How do you grip a greasy helical surface that offers few polar groups to aim at? That is the problem at this site on a PAP2 family phosphatase from Stenotrophomonas. Its leucines, alanines, valines and aromatic rings provide nonpolar area to bury, but such contacts are not very directional. A binder has to match their shape while accommodating an aspartate, an arginine and a few hydroxyl groups.

The target sequence is: MDPFLWGALSLLGDSRLLLPAAATLMLLGYLDGTSPYRRWSWGLGAVGAAVLTSKLAFLGLGIGLTTPQFTGFSGHAAFSAAVWPVLLASATPRRPRVGAVSGLILAALVAASRPPLHTHSWTEVITGWLLGALAAAWALRGAVPADFHRPYWATAALAVGGTCLVILWNVRPHTLLLLVTGHPPH

The starting design, a 67-residue minibinder, is: SMLEMMLGQNIQYLTDKIAELTDEIADLEENAGSAENQARLADAKFKRDIAHLLKQLTEIQLAMAQA

Predicted complex (target, then binder):
Amino acid sequence: MDPFLWGALSLLGDSRLLLPAAATLMLLGYLDGTSPYRRWSWGLGAVGAAVLTSKLAFLGLGIGLTTPQFTGFSGHAAFSAAVWPVLLASATPRRPRVGAVSGLILAALVAASRPPLHTHSWTEVITGWLLGALAAAWALRGAVPADFHRPYWATAALAVGGTCLVILWNVRPHTLLLLVTGHPPH
Amino acid sequence: SMLEMMLGQNIQYLTDKIAELTDEIADLEENAGSAENQARLADAKFKRDIAHLLKQLTEIQLAMAQA
Repeated sequence: MDPFLWGALSLLGDSRLLLPAAATLMLLGYLDGTSPYRRWSWGLGAVGAAVLTSKLAFLGLGIGLTTPQFTGFSGHAAFSAAVWPVLLASATPRRPRVGAVSGLILAALVAASRPPLHTHSWTEVITGWLLGALAAAWALRGAVPADFHRPYWATAALAVGGTCLVILWNVRPHTLLLLVTGHPPH
Repeated sequence: SMLEMMLGQNIQYLTDKIAELTDEIADLEENAGSAENQARLADAKFKRDIAHLLKQLTEIQLAMAQA
């Protein structure tokens, strides 16, 4: 399989892209008082906490599974499944369910890119994707097309996320955790 | 281009939001007699700061797209 293709898919799940994009969309929703983005902020926070806790439990305490292999939720899979459905629903205001489903499919492709790149087991990516998908589903529960009448918010969010990915290209993921949490990794 | 148009739309949204919050802040400052209105004032000022930050970021993004 072409490693360039898997690498390109994997970049769409990079937290340096997804977390600033999500934060931008959440801040715009906060300014506007839009309810789907409020639930989303709690859901994404819970996903982030779960991913972090699972990795700290493995790295700090050696808690994990060898059969099936599980050393923590895949962040790429979890954040992709949590962010892309909401982002694409926001970008498709006439058909937000189509956007959300497209986002789940995209996140599944990102998740599937991780085992071929030898970065995560299939158990880690499947459980991560499910975790993120639950957060996205909860965020979008009861949402209507009227909640998504500003598709230019999705564009601004992706522009911020893309810029952050470029600026932070050489920054490791645990360093990003320090910037977000104010705590050193481990 | 579509990117430039959508970034411009976000700048306009944020410009309008800043104006709205500035009017709200002025009204709350005239009627800031209660703890609840002091909390609303602090919230409105915080929102206006966020709107300024997001506007500056979007303006930078637009300038980059035009280069």

None of these binders has been made or assayed, so every structure and binding effect here is a computed prediction.

Two binder helices form the starting interface. On helix 1, M6, Q9 and N10 gather around target Y152, while Y13 hydrogen-bonds to target D32. On helix 2, F46, K47, I50, A51 and L54 cover the patch formed by target L27, L28, Y30 and L31. Flanking them, binder D43 and Q61 hydrogen-bond to target Y30 and T163, respectively.

A script chooses the binder mutations. Each design is made from, and compared with, the best so far, called the parent sequence.

## Design 1

Q: What does L7I/Y13F do on helix 1?

A: Predicted affinity is much lower, and the parent sequence stays. Without the hydroxyl, F13 loses the hydrogen bond to target D32, and it also leaves target Y152. Position 7 trades faint contact with target A156 and A159 for a graze of T155. New hydrogen bonds from binder N10 and K17 to the target backbone evidently fail to compensate.

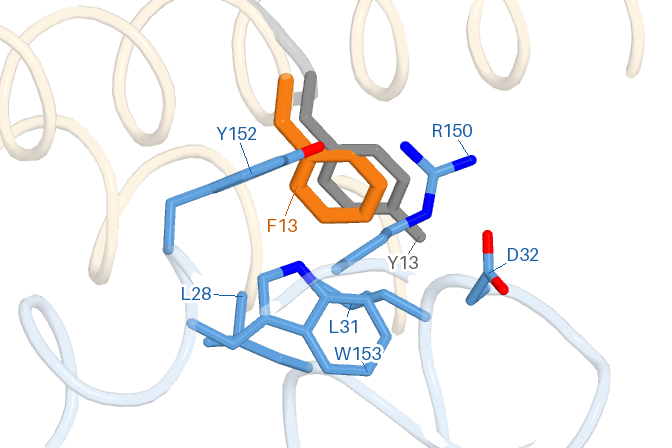
Y13F is shown with the old side chain gray, the new one orange and target residues, including D32 and Y152, blue. Throughout, dashed lines are the polar contacts of just the one model drawn; the text goes by what most predictions agree on, which may be fewer bonds.

## Design 2

Q: How does Y13Q/D43V, with one mutation on each helix, fare?

A: It is a far poorer predicted binder and is dropped. Its placement on the target is unreliable, so only the old contacts offer clues. Valine cannot reproduce the hydrogen bond to target Y30, and glutamine lacks the ring that lay against target L28, R150, Y152 and W153. Either loss could matter.

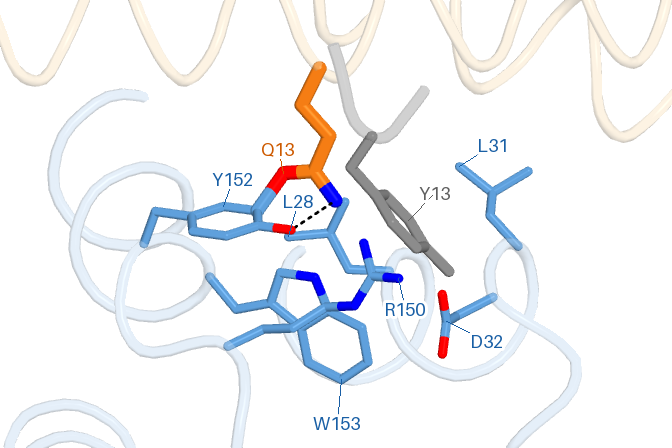
Y13Q is shown with target L28, D32, R150, Y152 and W153.

## Design 3

Q: What follows from L3V/K17L on helix 1?

A: Predicted affinity is essentially unchanged, so the parent sequence is retained. Position 3 only skims target T155 with either side chain. L17 rests against target L31 more fully than lysine did, but binder Y13 loses contact with target L28, and the two changes may cancel.

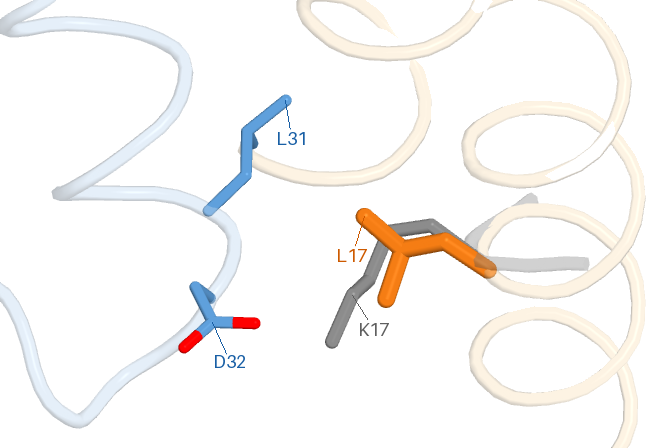
K17L appears beside target L31 and D32.

## Design 4

Q: And the related pair, L14M/K17L?

A: The predicted effect is strongly negative, and neither mutation is kept. No dependable bound structure emerges. In the parent sequence, L14 lightly brushes target L28 and L31. Since K17L is tolerated in design 3, suspicion falls on the longer, more flexible methionine, although such faint contacts do not explain so large a drop.

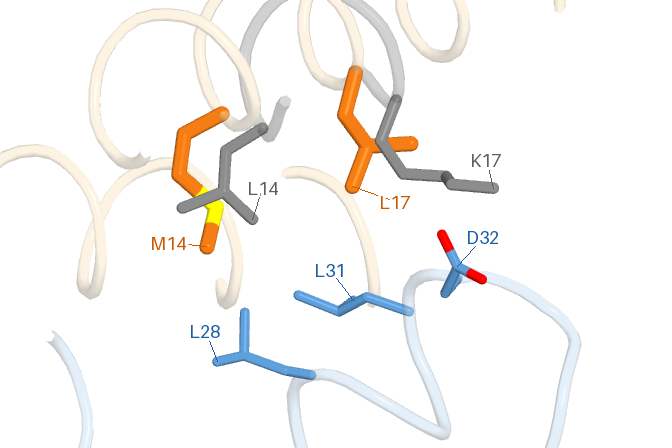
L14M/K17L is drawn with target L28, L31 and D32.

## Design 5

Q: Where does Q9H/K47S lead?

A: It leads to much lower predicted affinity and is discarded, with its binding geometry unresolved. Binder Q9 normally meets target Y152, and K47 lies along target Y30 and L31. Lysine has a long hydrocarbon stem beneath its charge, so shortening it to serine plausibly removes useful nonpolar surface. The histidine may contribute too.

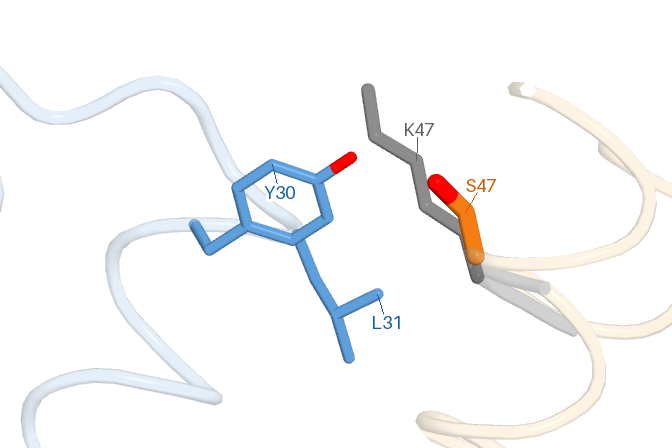
K47S is shown next to target Y30 and L31.

## Design 6

Q: What happens with K47S/L54M, both on helix 2?

A: This is also a far poorer predicted binder, and the parent sequence stands. The new contacts are uncertain. Besides shortening position 47, the design replaces the branched leucine against target L27 and L28. K47S is a recurring suspect, but it is never tried alone.

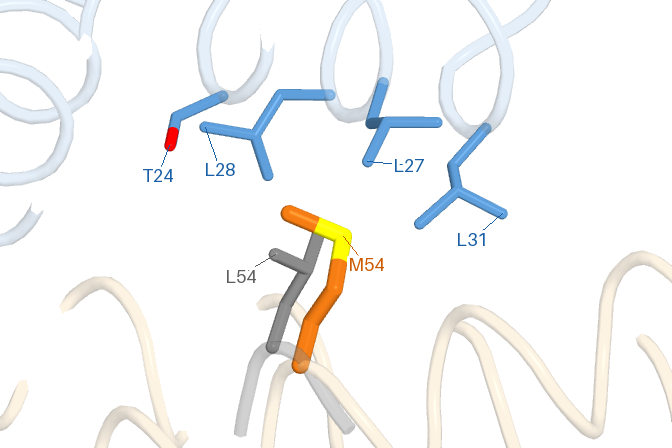
L54M appears with target T24, L27, L28 and L31.

## Design 7

Q: How does replacing two lysines, in K17I/K47F, turn out?

A: Predicted affinity falls sharply, and the pair is set aside. Both lysines sit near target L31, where nonpolar replacements look chemically reasonable, yet no convincing complex forms in the prediction. The old contacts do not explain why, and added hydrophobicity is clearly no guarantee of a fit.

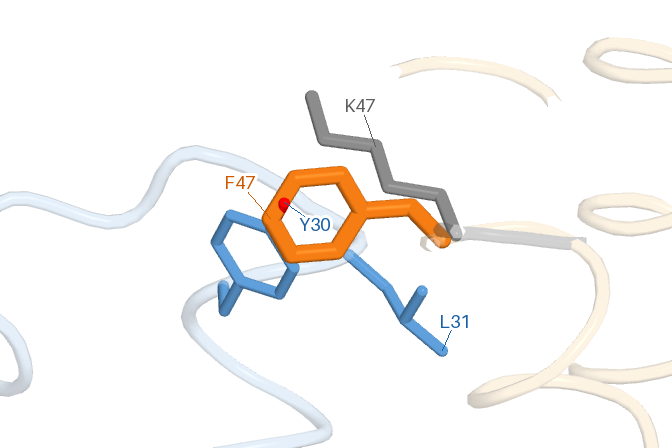
K47F, overlaid on the parent's pose, is shown with target Y30 and L31.

## Design 8

Q: What is the effect of Q9F/Y13N/L54I?

A: The predicted effect is large and negative, so nothing carries forward. Position 9 faces target Y152, and position 54 faces target L27 and L28. Asparagine at 13 is probably too small to span target L28, R150 and W153 as tyrosine does, but without a trustworthy structure or separate mutations, the cause stays open.

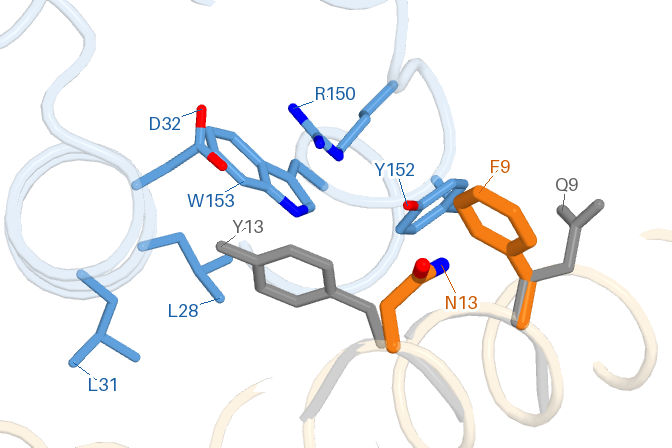
Q9F/Y13N, laid onto the parent's pose, appears with target L28, D32, R150, Y152 and W153.

## Design 9

Q: What comes of exchanging two amides for nonpolar groups in N10F/Q61A?

A: Predicted affinity is lower, and the parent sequence remains. F10 keeps target A156 and reaches L28 but leaves Y152, while A61 gives up the hydrogen bond to target T163. Binder L57, I60 and M64 gain contacts around target V160 and T163. However, binder Y13 loses target L28 and Y152, and binder L54 loses target L27, perhaps because the new ring displaces its neighbours.

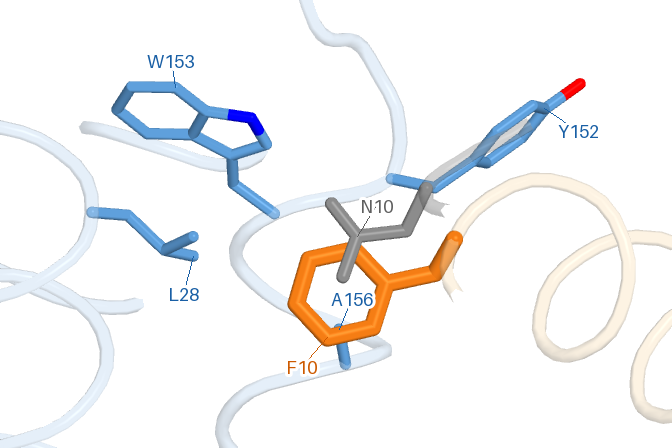
N10F is drawn among target L28, Y152, W153 and A156.

## Design 10

Q: How does M6H/Y13W on helix 1 compare?

A: It is a better predicted binder and becomes the parent sequence. H6 keeps methionine's contacts with target Y152 and T155, reaches P151 and adds a hydrogen bond to T155. W13 gives up the hydrogen bond to target D32, but its larger ring lies against target L31 and D32 while retaining L28, R150, Y152 and W153. Both the new polar link and the broader coverage may help.

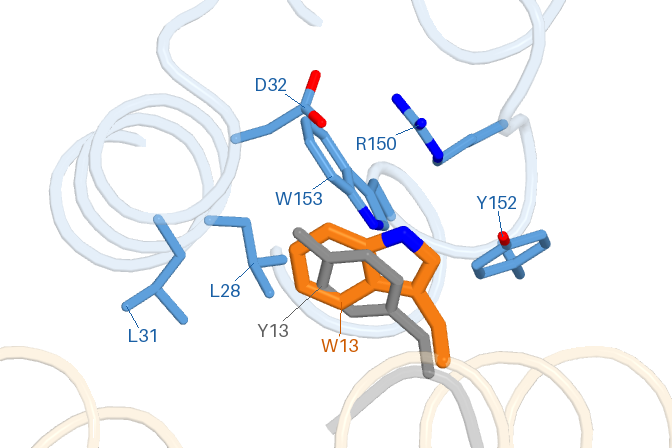
Y13W is shown with target L28, L31, D32, R150, Y152 and W153.

## Design 11

Q: What does K47L/I50V/A51D do on helix 2?

A: Predicted affinity is far lower, and the mutations are dropped. The binder cannot be placed reliably. All three positions adjoin target L31 in the parent sequence, and I50 also reaches target L27 and Y30. Valine may cover too little of this patch, while aspartate would bring a charge where it is costly to shed water.

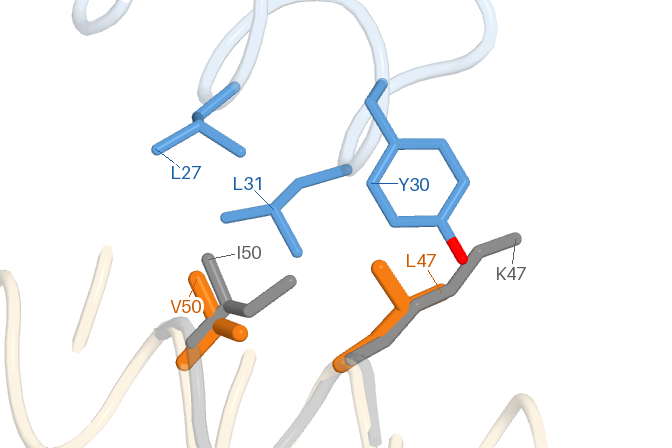
K47L/I50V, superimposed on the parent's pose, is drawn with target L27, Y30 and L31.

## Design 12

Q: What about N10T/A35P?

A: The predicted effect is positive, and both mutations join the parent sequence. Where asparagine simply rested against target Y152, T10 hydrogen-bonds to that residue's backbone and touches target A156. Binder L7 also gains target A156, though W13 loses target Y152. Position 35, on helix 2, has no lasting target contact before or after. Threonine is thus the likelier contributor, but an indirect effect of proline remains possible.

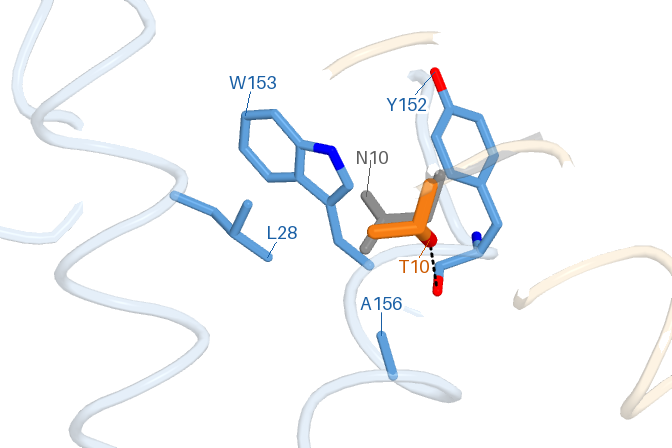
N10T appears with target L28, Y152, W153 and A156.

## Design 13

Q: How do the larger side chains of T10L/K47W fare?

A: The predicted effect is about neutral, so neither is adopted. L10 contacts target L28 and Y152 but forfeits the backbone hydrogen bond. W47 adds target L27 to its contacts with Y30 and L31, while binder I50 loses those last two. The extra bulk seems largely to redistribute contact among neighbours.

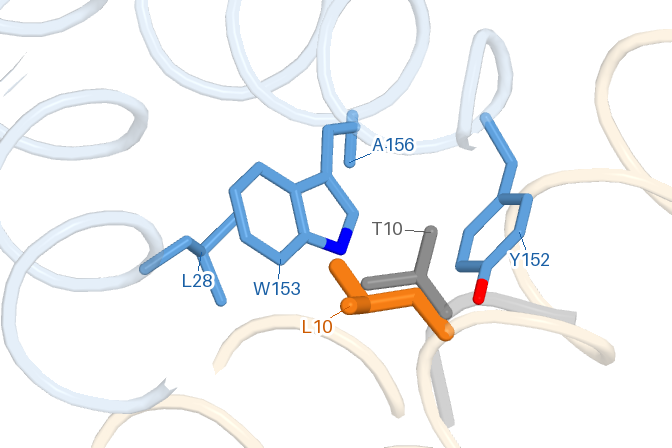
T10L is shown alongside target L28, Y152, W153 and A156.

## Design 14

Q: What happens when H6Q/W13Y returns tyrosine to position 13?

A: Predicted affinity is lower, and the parent sequence holds. Q6 preserves histidine's contacts, including the hydrogen bond to target T155. Y13 regains its hydrogen bond to target D32 but loses L31. This suggests that tryptophan's reach is worth more than that bond, though the change at position 6 could also carry a cost.

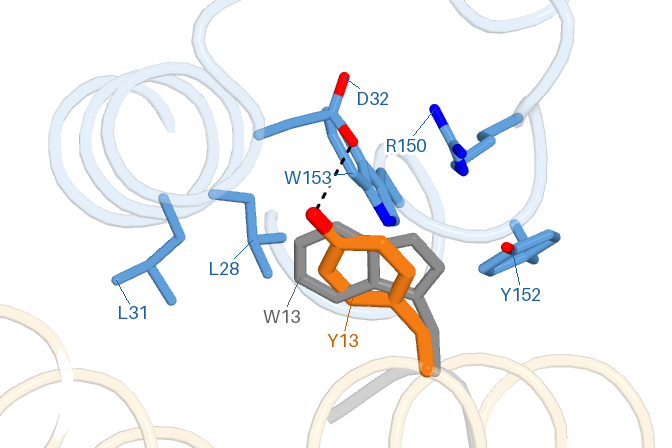
W13Y is drawn with target L28, L31, D32, R150 and W153.

## Design 15

Q: And H6M/W13Y, which restores both starting residues?

A: This is a much poorer predicted binder and is not kept. M6 touches target Y152 and T155 without a hydrogen bond, and Y13 bonds to target D32 but lacks tryptophan's contacts with L31 and R150. Only position 6 differs from design 14, so glutamine outperforms methionine in this background, plausibly because it can bond to target T155.

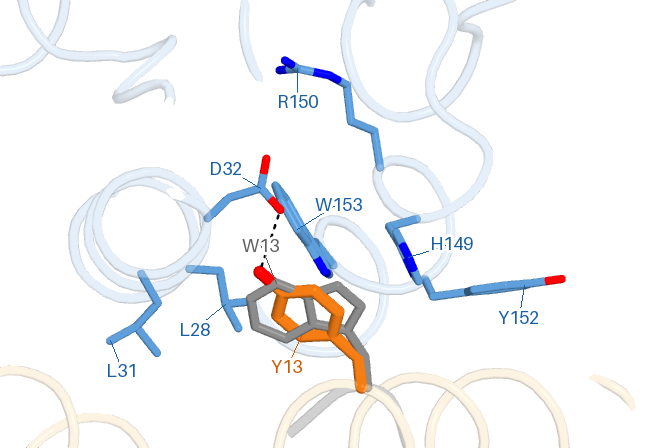
W13Y appears with target L28, L31, D32, H149, R150 and W153.

## Design 16

Q: What results from the polar substitutions L7N/Q9R/I50E?

A: Predicted affinity drops steeply, leaving the parent sequence in place. No clear binding arrangement is found. Binder L7 had been against target A156, Q9 against target Y152, and I50 against target L27, Y30 and L31. Putting glutamate on that mostly nonpolar patch is a likely penalty, though all three mutations may share the blame.

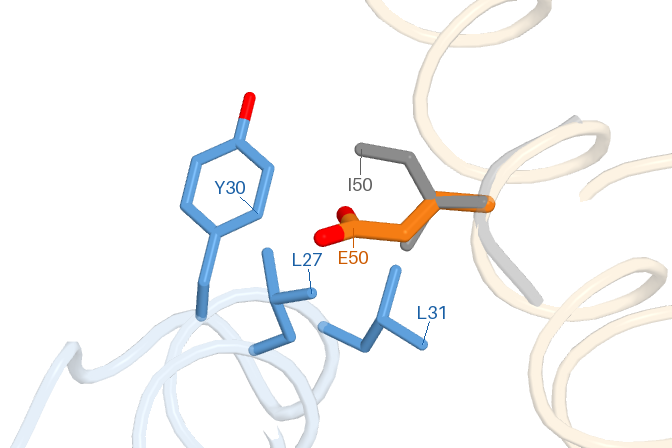
I50E, placed on the parent's pose, is shown with target L27, Y30 and L31.

## Design 17

Q: How does the aromatic pair H6Y/Q9F perform?

A: It is a poorer predicted binder and is passed over. Both rings touch target Y152, and Y6 still meets target T155, but the hydrogen bond there disappears. As with methionine at position 6, contact alone appears not to replace that bond. The contribution of F9 cannot be separated.

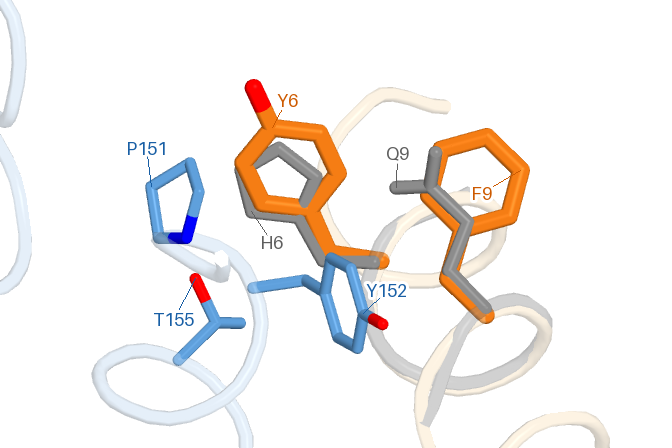
H6Y/Q9F is drawn beside target P151, Y152 and T155.

## Design 18

Q: What does L53F/L54V/Q61A do on helix 2?

A: Predicted affinity is higher, and all three mutations are kept. The smaller V54 still reaches target L27 and L28. A61 retains target A159 and V160 without the hydrogen bond to T163, and position 53 makes no sustained target contact in either form.

Elsewhere, binder L7, T10 and L57 gain target A159, L28 and V160, respectively. T10 loses its hydrogen bond to the target backbone, and I50 loses target Y30. Smaller side chains may let the helices settle more closely, but no single mutation can be credited.

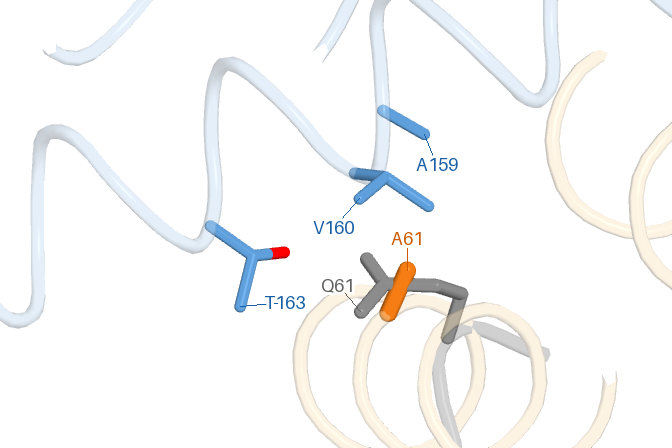
Q61A is shown with target A159, V160 and T163.

## What the target wants

Design 18 is the best overall, carrying M6H/N10T/Y13W/A35P/L53F/L54V/Q61A. It is a far better predicted binder than the starting design, and its interface is modelled with confidence.

Its sequence is: SMLEMHLGQTIQWLTDKIAELTDEIADLEENAGSPENQARLADAKFKRDIAHFVKQLTEIALAMAQA

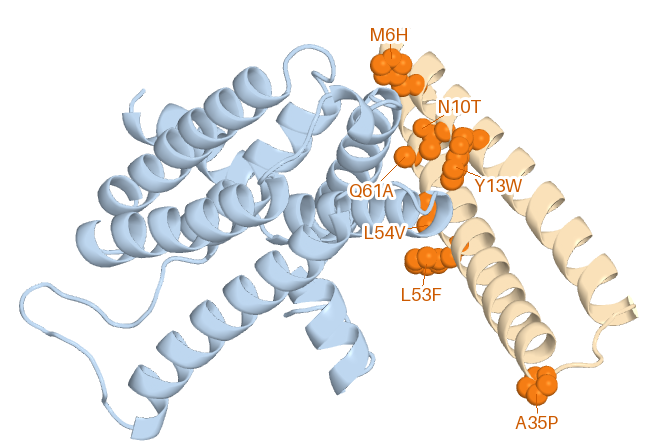
The whole final complex shows the target in pale blue, the binder in pale orange and side chains that differ from the start as orange spheres.

On binder helix 1, the predictions favor a broad aromatic at position 13, where tryptophan spans target L28, L31, D32, R150 and W153. At position 6 they favor a side chain, such as histidine, that lies against target Y152 and hydrogen-bonds to T155. A compact threonine suits position 10, even without its backbone bond. Around these, binder L7 covers target A156 and A159, Q9 meets target Y152, and L14 meets target L28.

On helix 2, they favor well-fitted nonpolar surface. Binder F46, K47, I50, A51 and V54 cover target L27, L28, Y30 and L31, while binder L57, A61 and M64 extend along target A159, V160 and V166. Context matters, since Q61A appears in both a better and a poorer predicted binder.

Because the mutations come in groups, the warnings are inferences. The predictions disfavor small polar residues at binder positions 13 and 47, acidic residues at 50 or 51, and loss of the hydrogen bond at 6. Extra bulk at 9, 10 or 47 brings no evident predicted gain. Overall, they favor close nonpolar coverage from both helices, with a large ring beside target W153 and a polar partner for target T155.